# Designing a minibinder against MntR

The target is the transcriptional regulator MntR, from Bacillota.

Target sequence: MWILLSPSLEDYLEEIYRFHTSLGVVRVTDISHKLNVSLPSVTKAMRKLKALNYITYQKYGHIALTATGNETGKFLVRRNQIIQEFLLMLQANCNIAAEAEAIEHYLSKSTIGSFQALVVFMRKNPDVYQQFYAFLESCQMLDS

Starting binder sequence: SLSIAELEALARSYERDADRFLEEAEELARAQGWLDDDADPDDDAFGKNPPAQALYGTLTDRSFDNGLVAEAIRARIEAMQ

The two are predicted to dock like this:
């Protein structure tokens, strides 16, 4: 069951999920470094996520994801990936990761699904994709 | 090689240390007011105490690491049975 989280709590759960799946362990200090936030901020966010039943505390400060936490974390990581793939497909002259982080919390699941459909469509139709790129280059040349 | 009884004593020692470090971290966080429901982590007085933050990070990492060692010893005991 997906419960609406604040953008801040979504970022914390996403990183908890990433560390859990990549390293098998989740440390408060790793989250703090990755998100560039204070250790008290991480601890407070984790208590909120525990209260909302996204994580549980294990012995010695170890953390486990609940079934809800796993499902939501997987979605959050996938959402971020879809947005980055969309921006990359557009060849946006920008910091792809930073822009994905800036907008992802405000897009509906329907919009994310449409982004993914377009990326997959273009990947499966390289001739259409090349026509799009030719059009993009013609627009850029008109602006120079 | 260590007997199962000796390994159990060693595991209990690591577990006790892990529990102690975690309790110290929690006491520090309570003393700082970091976990209060109305606390603002961005307040200059809250969350901007570098010595306390460094100590908190050390204590939580020590608890975590001692716990991992204890769990590894417990897994070895189980494999011996």
């Amino acid at each position: 069951m997906w419960i609406l989280l604040s953008p801040s709590l979504e970022d914390y759960l996403e990183e908890i999920y990433r560390f859990h799946t990549s390293l098998g362990v989740v440390r408060v200090t790793d989250i703090s470094h990755k998100l560039n936030v204070s250790l008290p901020s991480v601890t407070k966010a984790m208590r909120k996520l525990k209260a909302l039943n996204y994580i549980t505390y294990q012995k010695y400060g170890h953390i486990a994801l609940t079934a809800t936490g796993n499902e939501t974390g997987k979605f959050l990581v996938r959402r971020n990936q879809i947005i980055q793939e969309f921006l990359l497909m557009l060849q946006a002259n920008c910091n792809i990761a930073a822009e994905a982080e800036a907008i992802e919390h405000y897009l509906s699941k329907s919009t994310i699904g449409s982004f993914q459909a377009l990326v997959v469509f273009m990947r499966k139709n390289p001739d259409v994709y090349q026509q799009f790129y030719a059009f993009l280059e013609s627009c850029q040349m008109l602006d120079s | 090689s260590l007997s199962i009884a000796e390994l159990e004593a060693l595991a209990r020692s690591y577990e006790r240390d892990a529990d102690r470090f975690l309790e110290e971290a929690e006491e520090l966080a309570r003393a700082q007011g970091w976990l209060d429901d109305d606390a603002d982590p961005d307040d200059d007085a809250f969350g901007k105490n570098p010595p306390a933050q460094a100590l908190y990070g050390t204590l939580t990492d020590r608890s975590f690491d001692n716990g991992l060692v204890a769990e590894a010893i417990r897994a070895r005991i189980e494999a011996m049975q």

Nothing here is measured: every structure and outcome is a computed prediction.

## The binder's loop and flanking helices

Q: The starting binder is the first template, or best design so far. Would you expect swapping its leucine 35 to aspartate and aspartate 40 to threonine to destabilise the complex?

A: Yes, the complex is likely destabilised. In the binder's loop, Leu35 rests against the target's Thr43, Lys44 and Arg47, whereas Asp35 makes only a backbone hydrogen bond with Arg47, probably a poor trade. Neither residue at position 40 makes steady contact.

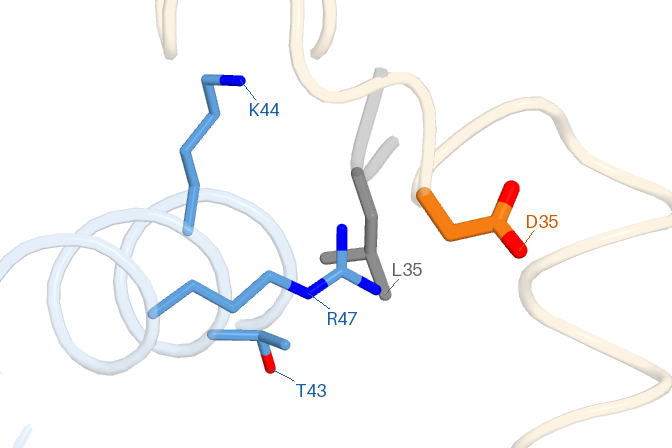
Leucine 35 to aspartate beside the target's Thr43, Lys44 and Arg47, with the old side chain gray, the new one orange and target residues blue. Each close-up shows one of several predicted models, with close polar atoms joined by dashes; some don't hold up in repeat predictions, and the text doesn't count them.

Q: Tell me whether the mutant with aspartate 19 to glutamate and proline 41 to phenylalanine gains or loses affinity.

A: It is predicted to lose affinity. Glu19, in the first helix, still meets the target's Tyr60. In the loop, Phe41 keeps the target's Lys44 but leaves Ser41, which now hydrogen-bonds to the binder's Asp43. These shifts do not clearly explain the loss.

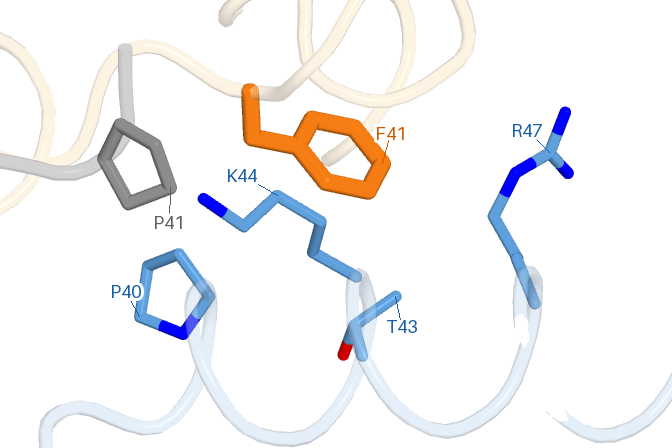
Proline 41 to phenylalanine near the target's Pro40 and Lys44, with the old binder laid onto the new pose.

Q: Determine whether aspartate 61 to isoleucine with aspartate 65 to tyrosine retains, exceeds or falls short of the template's binding.

A: It is predicted to fall far short, with no reliable placement on the target. Both aspartates, in the second helix, form salt bridges with the target's Arg27, and Asp61 also hydrogen-bonds to its Thr29. Uncharged replacements cannot supply that charge pairing.

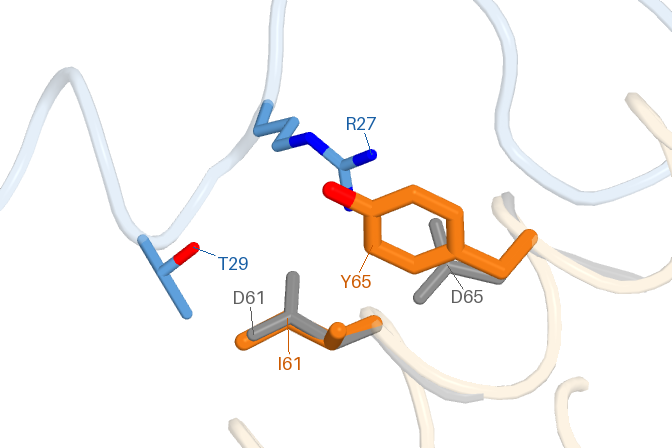
Aspartate 61 to isoleucine and aspartate 65 to tyrosine, overlaid on the earlier pose beside the target's Arg27 and Thr29.

Q: Would you expect aspartate 40 to glutamate with tyrosine 56 to phenylalanine to destabilise the complex?

A: Yes, destabilisation is predicted. Phe56, in the second helix, still touches the target's Leu39 but lacks the hydroxyl that bonds to Thr43. Glu40 gains a salt bridge with the target's Lys48, apparently too little compensation, as the loop also loses backbone hydrogen bonds to Lys44.

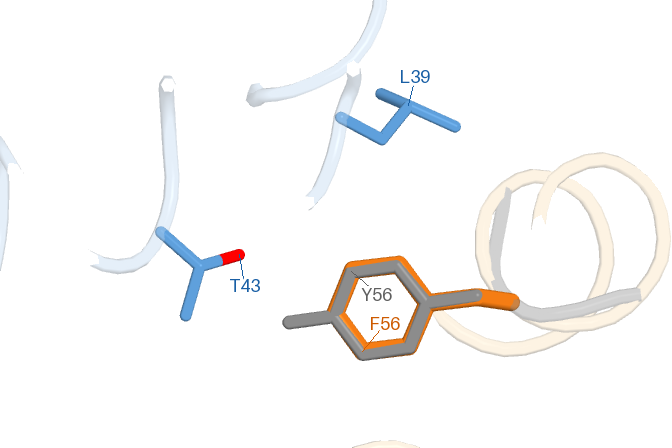
Tyrosine 56 to phenylalanine beside the target's Leu39 and Thr43.

## Around the target's Pro40 and His62

Q: Does combining proline 41 to phenylalanine, glutamine 53 to glutamate and phenylalanine 64 to leucine gain or lose affinity?

A: It is predicted to gain affinity, and this mutant becomes the template. In the second helix, Leu64 keeps the packing against the target's Val25, Arg27 and His62 and adds Gly61, perhaps fitting more snugly than the ring. Glu53 stays on the target's Pro40, and Phe41 touches its Ser41. Backbone hydrogen bonds to the target's Leu39, Lys44 and His62 drop out, so the contacts explain the gain only partly, and no single swap earns the credit.

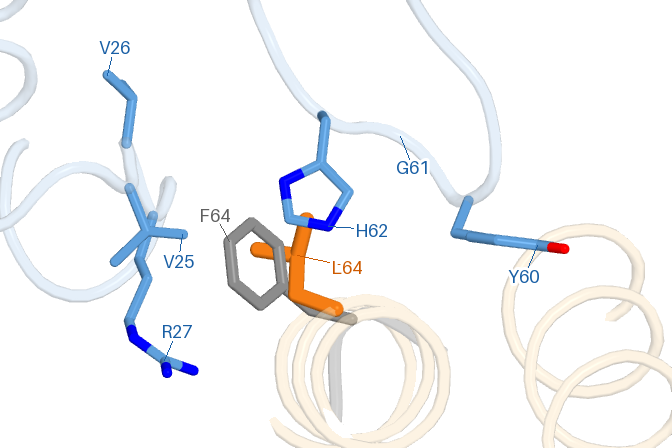
Phenylalanine 64 to leucine among the target's Val25, Arg27, Gly61 and His62.

Q: Does aspartate 19 to glutamine with glycine 47 to leucine retain, exceed or fall short of the template's binding?

A: It is predicted to exceed it, and both swaps carry forward. Gln19 lies against the target's Tyr60 as aspartate does, and loop position 47 still makes no steady contact. The benefit may be indirect: the binder's Phe46 now meets the target's Pro40, and Glu53 packs against Leu39 and hydrogen-bonds to its backbone.

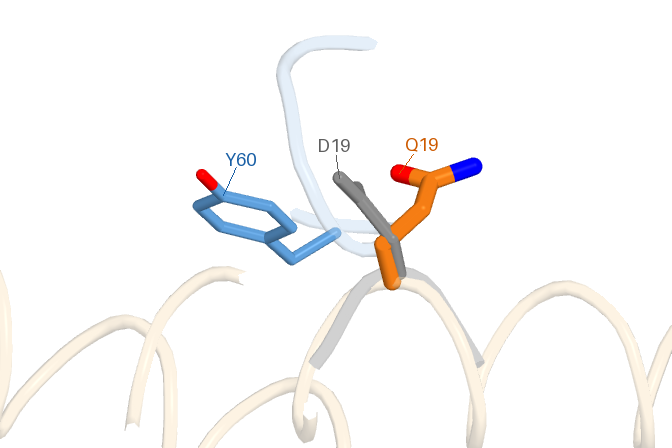
Aspartate 19 to glutamine beside the target's Tyr60.

Q: Would you expect aspartate 36 to proline with aspartate 65 to valine to destabilise the complex?

A: Yes, severe destabilisation is likely, and no dependable pose emerges. Valine cannot replace Asp65's salt bridge to the target's Arg27. Proline may also distort the loop where Asp36 makes a backbone hydrogen bond with the target's Lys44.

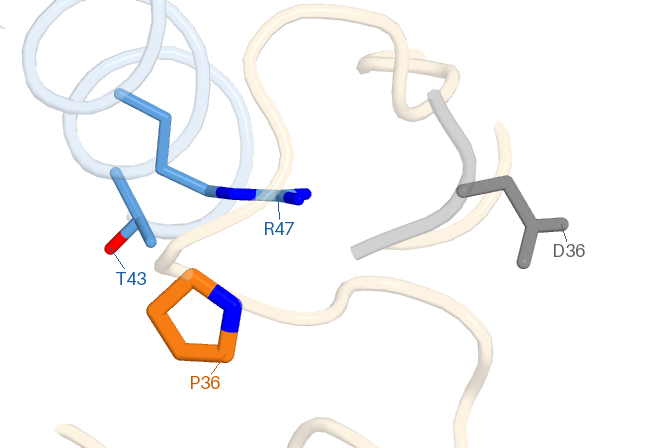
Aspartate 36 to proline, overlaid on the earlier pose near the target's Thr43 and Arg47.

Q: Tell me whether aspartate 43 to histidine with glutamate 53 to aspartate gains or loses affinity.

A: The mutant is predicted to lose affinity. The loop's Asp43 hydrogen-bonds to the target's Ser38 and Ser41, which histidine only grazes. Glu53 spans the target's Ser38, Leu39 and Pro40, while the shorter Asp53 reaches only Leu39 and loses the hydrogen bond.

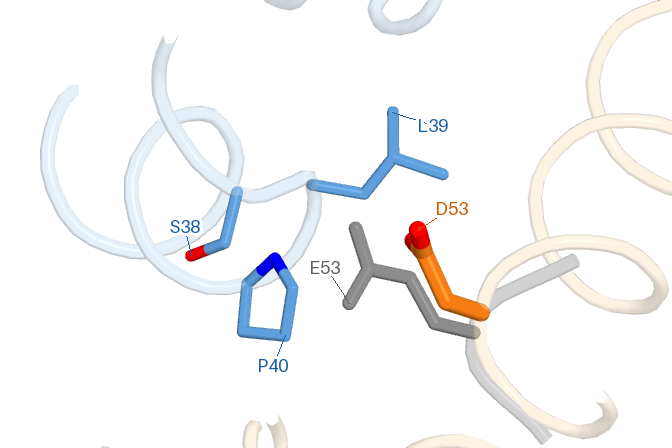
Glutamate 53 to aspartate beside the target's Ser38, Leu39 and Pro40.

## Along the binder's second helix

Q: Determine how serine 63 to glutamate with aspartate 65 to arginine compares with the template in binding.

A: It is predicted to fall far short, without a credible pose. Arg65 would put a positive charge beside the target's Arg27, turning attraction into repulsion. Glutamate may also be too long to replace Ser63's hydrogen bond to the target's Tyr60 backbone.

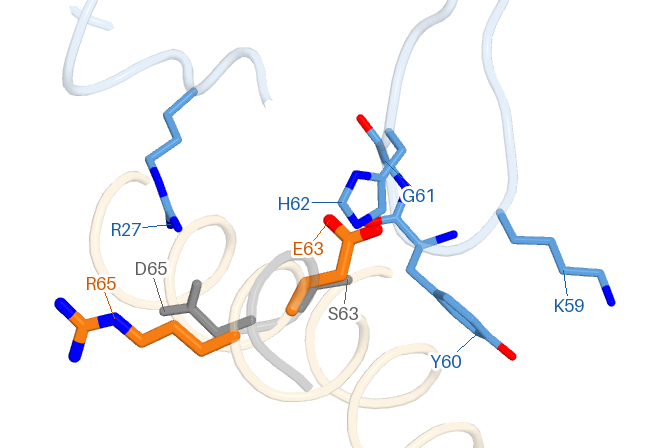
Serine 63 to glutamate and aspartate 65 to arginine, overlaid on the earlier pose near the target's Arg27 and Tyr60.

Q: Would you expect glycine 57 to tyrosine with aspartate 65 to glutamine to destabilise the complex?

A: Yes, it is likely much less stable, and its placement is uncertain. Gly57 just brushes the target's Thr29 and Leu39, where a ring may not fit. Glutamine is polar but lacks the charge that pairs with the target's Arg27.

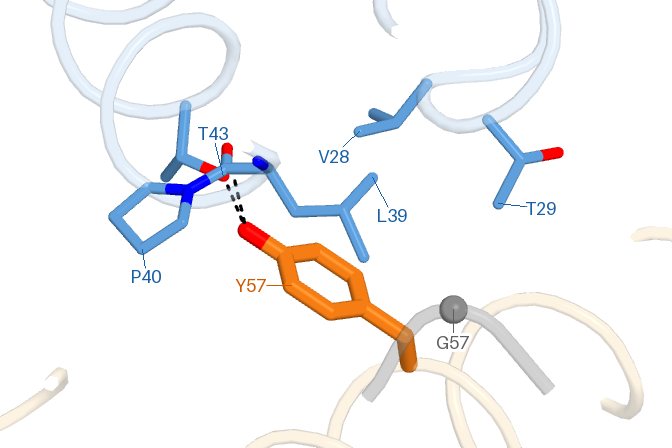
Glycine 57 to tyrosine near the target's Thr29 and Leu39.

## Nonpolar contacts across the interface

Q: Does the mutant with leucine 22 to glutamine, aspartate 40 to glycine and leucine 68 to phenylalanine gain or lose affinity?

A: It is predicted to lose affinity. In the first helix, Gln22 gains a hydrogen bond to the target's Tyr60 backbone but gives up leucine's contact with Gly61. In the second, Phe68 loses Leu68's contact with the target's His62. Position 40 stays peripheral, so lost packing is a plausible cause.

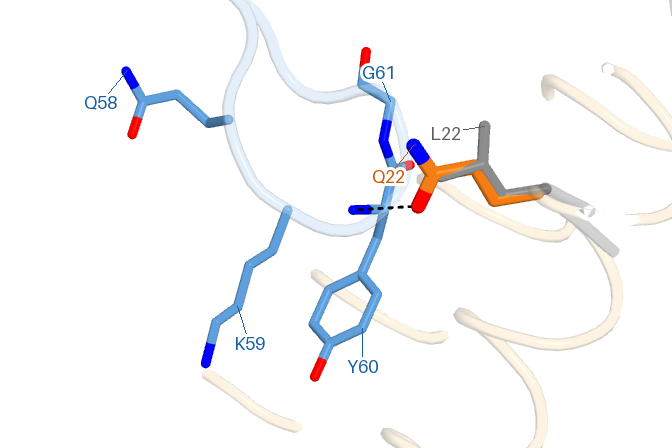
Leucine 22 to glutamine beside the target's Tyr60 and Gly61.

Q: Does leucine 35 to glutamine with glutamate 53 to methionine retain, exceed or fall short of the template's binding?

A: It is predicted to fall short. Gln35 scarcely reaches the target's Arg47, against which leucine packs. Met53 covers the target's Leu39 and Pro40 but cannot reproduce glutamate's hydrogen bond, and the binder's Phe46 leaves Pro40.

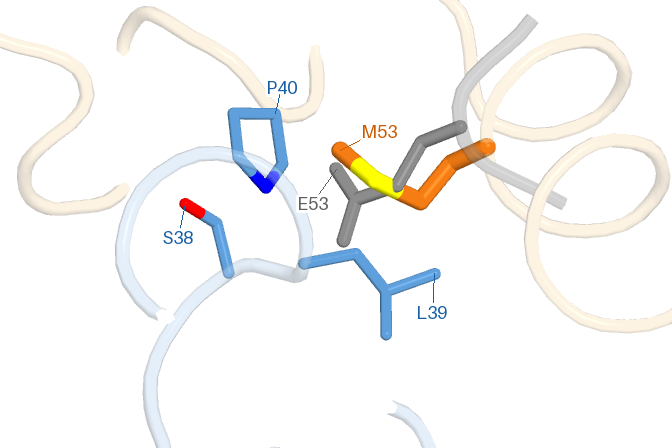
Glutamate 53 to methionine beside the target's Ser38, Leu39 and Pro40.

Q: Would you expect leucine 22 to glutamate with leucine 35 to phenylalanine to destabilise the complex?

A: Yes, the complex is likely destabilised, although Phe35 extends beyond the target's Arg47 to Pro40, Thr43 and Lys44. Glu22 and Leu64 both lose the target's Gly61, and Leu64's backbone hydrogen bond with His62 disappears. Those losses may outweigh the broader loop contact.

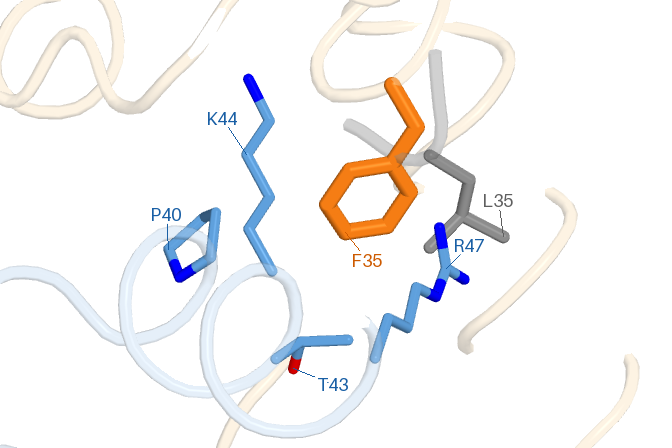
Leucine 35 to phenylalanine against the target's Pro40, Thr43, Lys44 and Arg47.

Q: Tell me whether tyrosine 56 to methionine with leucine 68 to tryptophan gains or loses affinity.

A: A large loss is predicted. Trp68 keeps the target's His62 and adds Val25, but Met56 hardly touches the target's Leu39 and Thr43. Losing both tyrosine's ring and its hydroxyl probably costs more than tryptophan adds.

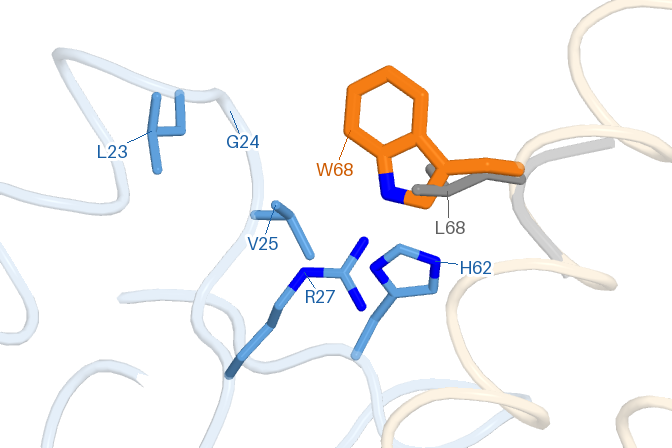
Leucine 68 to tryptophan beside the target's Val25 and His62.

## Polar contacts across the interface

Q: Determine how aspartate 36 to asparagine, aspartate 40 to isoleucine and aspartate 61 to glycine together compare with the template in binding.

A: They are predicted to fall far short, leaving no trustworthy pose. Asp36 meets the target's Lys44 through a backbone hydrogen bond, and Asp40 only skims it. Gly61 is the likelier cause, since it removes the side chain that engages the target's Arg27 and Thr29.

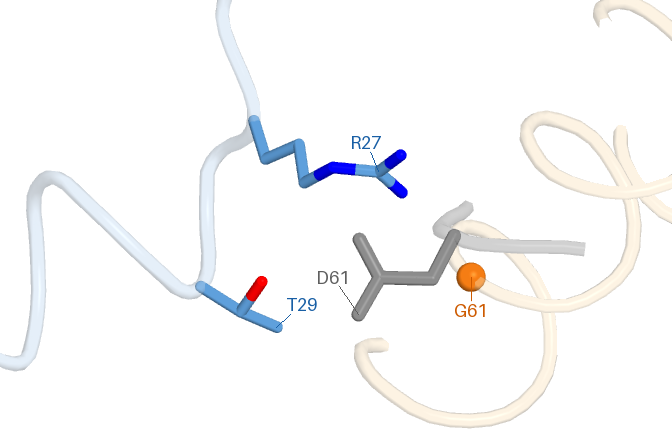
Aspartate 61 to glycine, overlaid on the earlier pose beside the target's Arg27 and Thr29.

Q: Would you expect leucine 47 to glutamine with glutamate 53 to asparagine to destabilise the complex?

A: Yes, strong destabilisation is predicted. The shorter Asn53 loses the hydrogen bond to the target's Leu39 and barely reaches Leu39 or Pro40. Position 47 still has no steady contact, though the swap could alter the loop's shape.

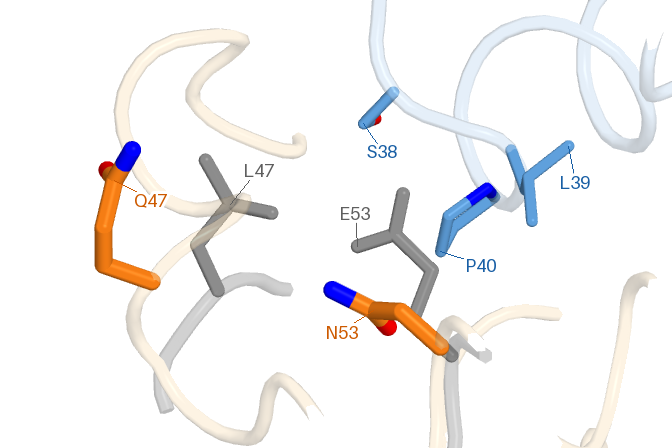
Glutamate 53 to asparagine and leucine 47 to glutamine near the target's Ser38, Leu39 and Pro40.

Q: Does aspartate 61 to glutamate with leucine 64 to methionine gain or lose affinity?

A: It is predicted to lose affinity. Glu61 keeps its hydrogen bond to the target's Thr29 but loses the Arg27 salt bridge, suggesting that length matters as well as charge. Met64 gives up the target's Val25.

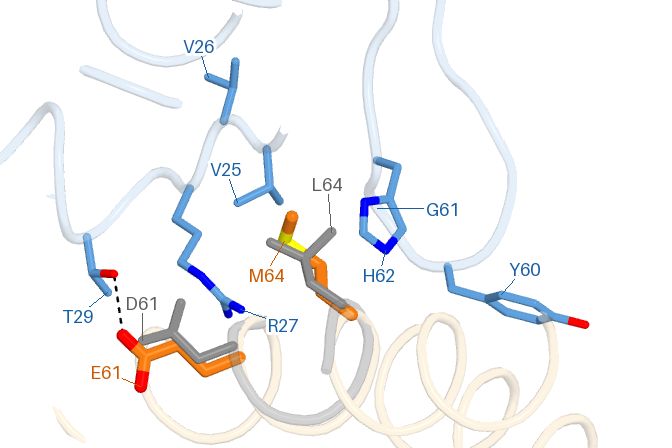
Leucine 64 to methionine and aspartate 61 to glutamate near the target's Val25, Arg27 and Thr29.

Q: Does alanine 18 to methionine with serine 63 to glycine retain, exceed or fall short of the template's binding?

A: It is predicted to fall far short. Gly63 loses serine's hydrogen bond to the target's Tyr60 backbone. Met18, in the first helix, still touches Tyr60, but the binder's Leu22 leaves it while Ala70 and Glu71 arrive, suggesting that the bulkier side chain may rearrange this patch.

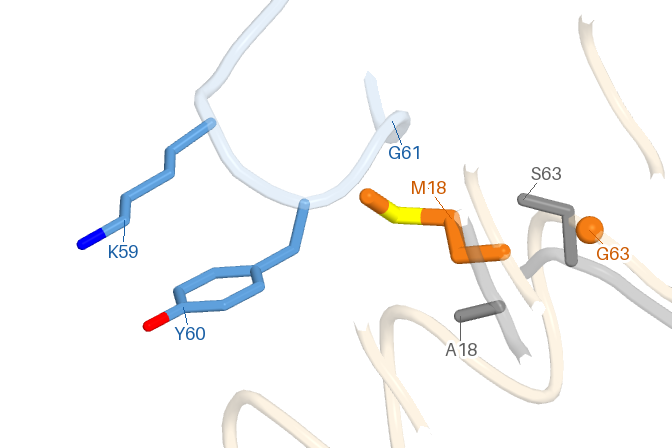
Alanine 18 to methionine and serine 63 to glycine beside the target's Tyr60 and Gly61.

## The whole interface

The best design carries Gln19, Phe41, Leu47, Glu53 and Leu64. It is predicted to bind far better than the start, with a confidently modelled interface.

Final binder sequence: SLSIAELEALARSYERDAQRFLEEAEELARAQGWLDDDADFDDDAFLKNPPAEALYGTLTDRSLDNGLVAEAIRARIEAMQ

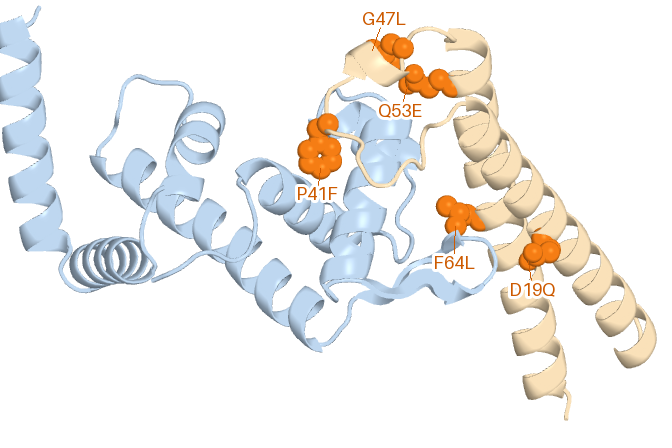
The final complex, with the target pale blue, the binder pale orange and side chains that differ from the start as orange spheres.

Because swaps always come in groups, preferences at single positions are inferences. The predictions most clearly favor binder aspartates at 61 and 65, facing the target's Arg27: every mutant that removes either charge lacks a reliable pose.

Around the target's Tyr60, Gly61 and His62, they favor a small binder residue at 18, glutamine at 19, a hydrogen-bonding serine at 63 and leucines at 22, 64 and 68. From the target's Ser38 to Arg47, they favor the binder's Tyr56 for its ring and hydroxyl, Glu53 for its reach and hydrogen bond, and Asp43 for bonding to the serines, with Trp34, Leu35, Phe41 and Phe46 providing packing.

They disfavor shortening binder position 53, lengthening 61, making 22 or 35 polar, and probably adding bulk at 57. New contacts do not reliably make up for losing established ones.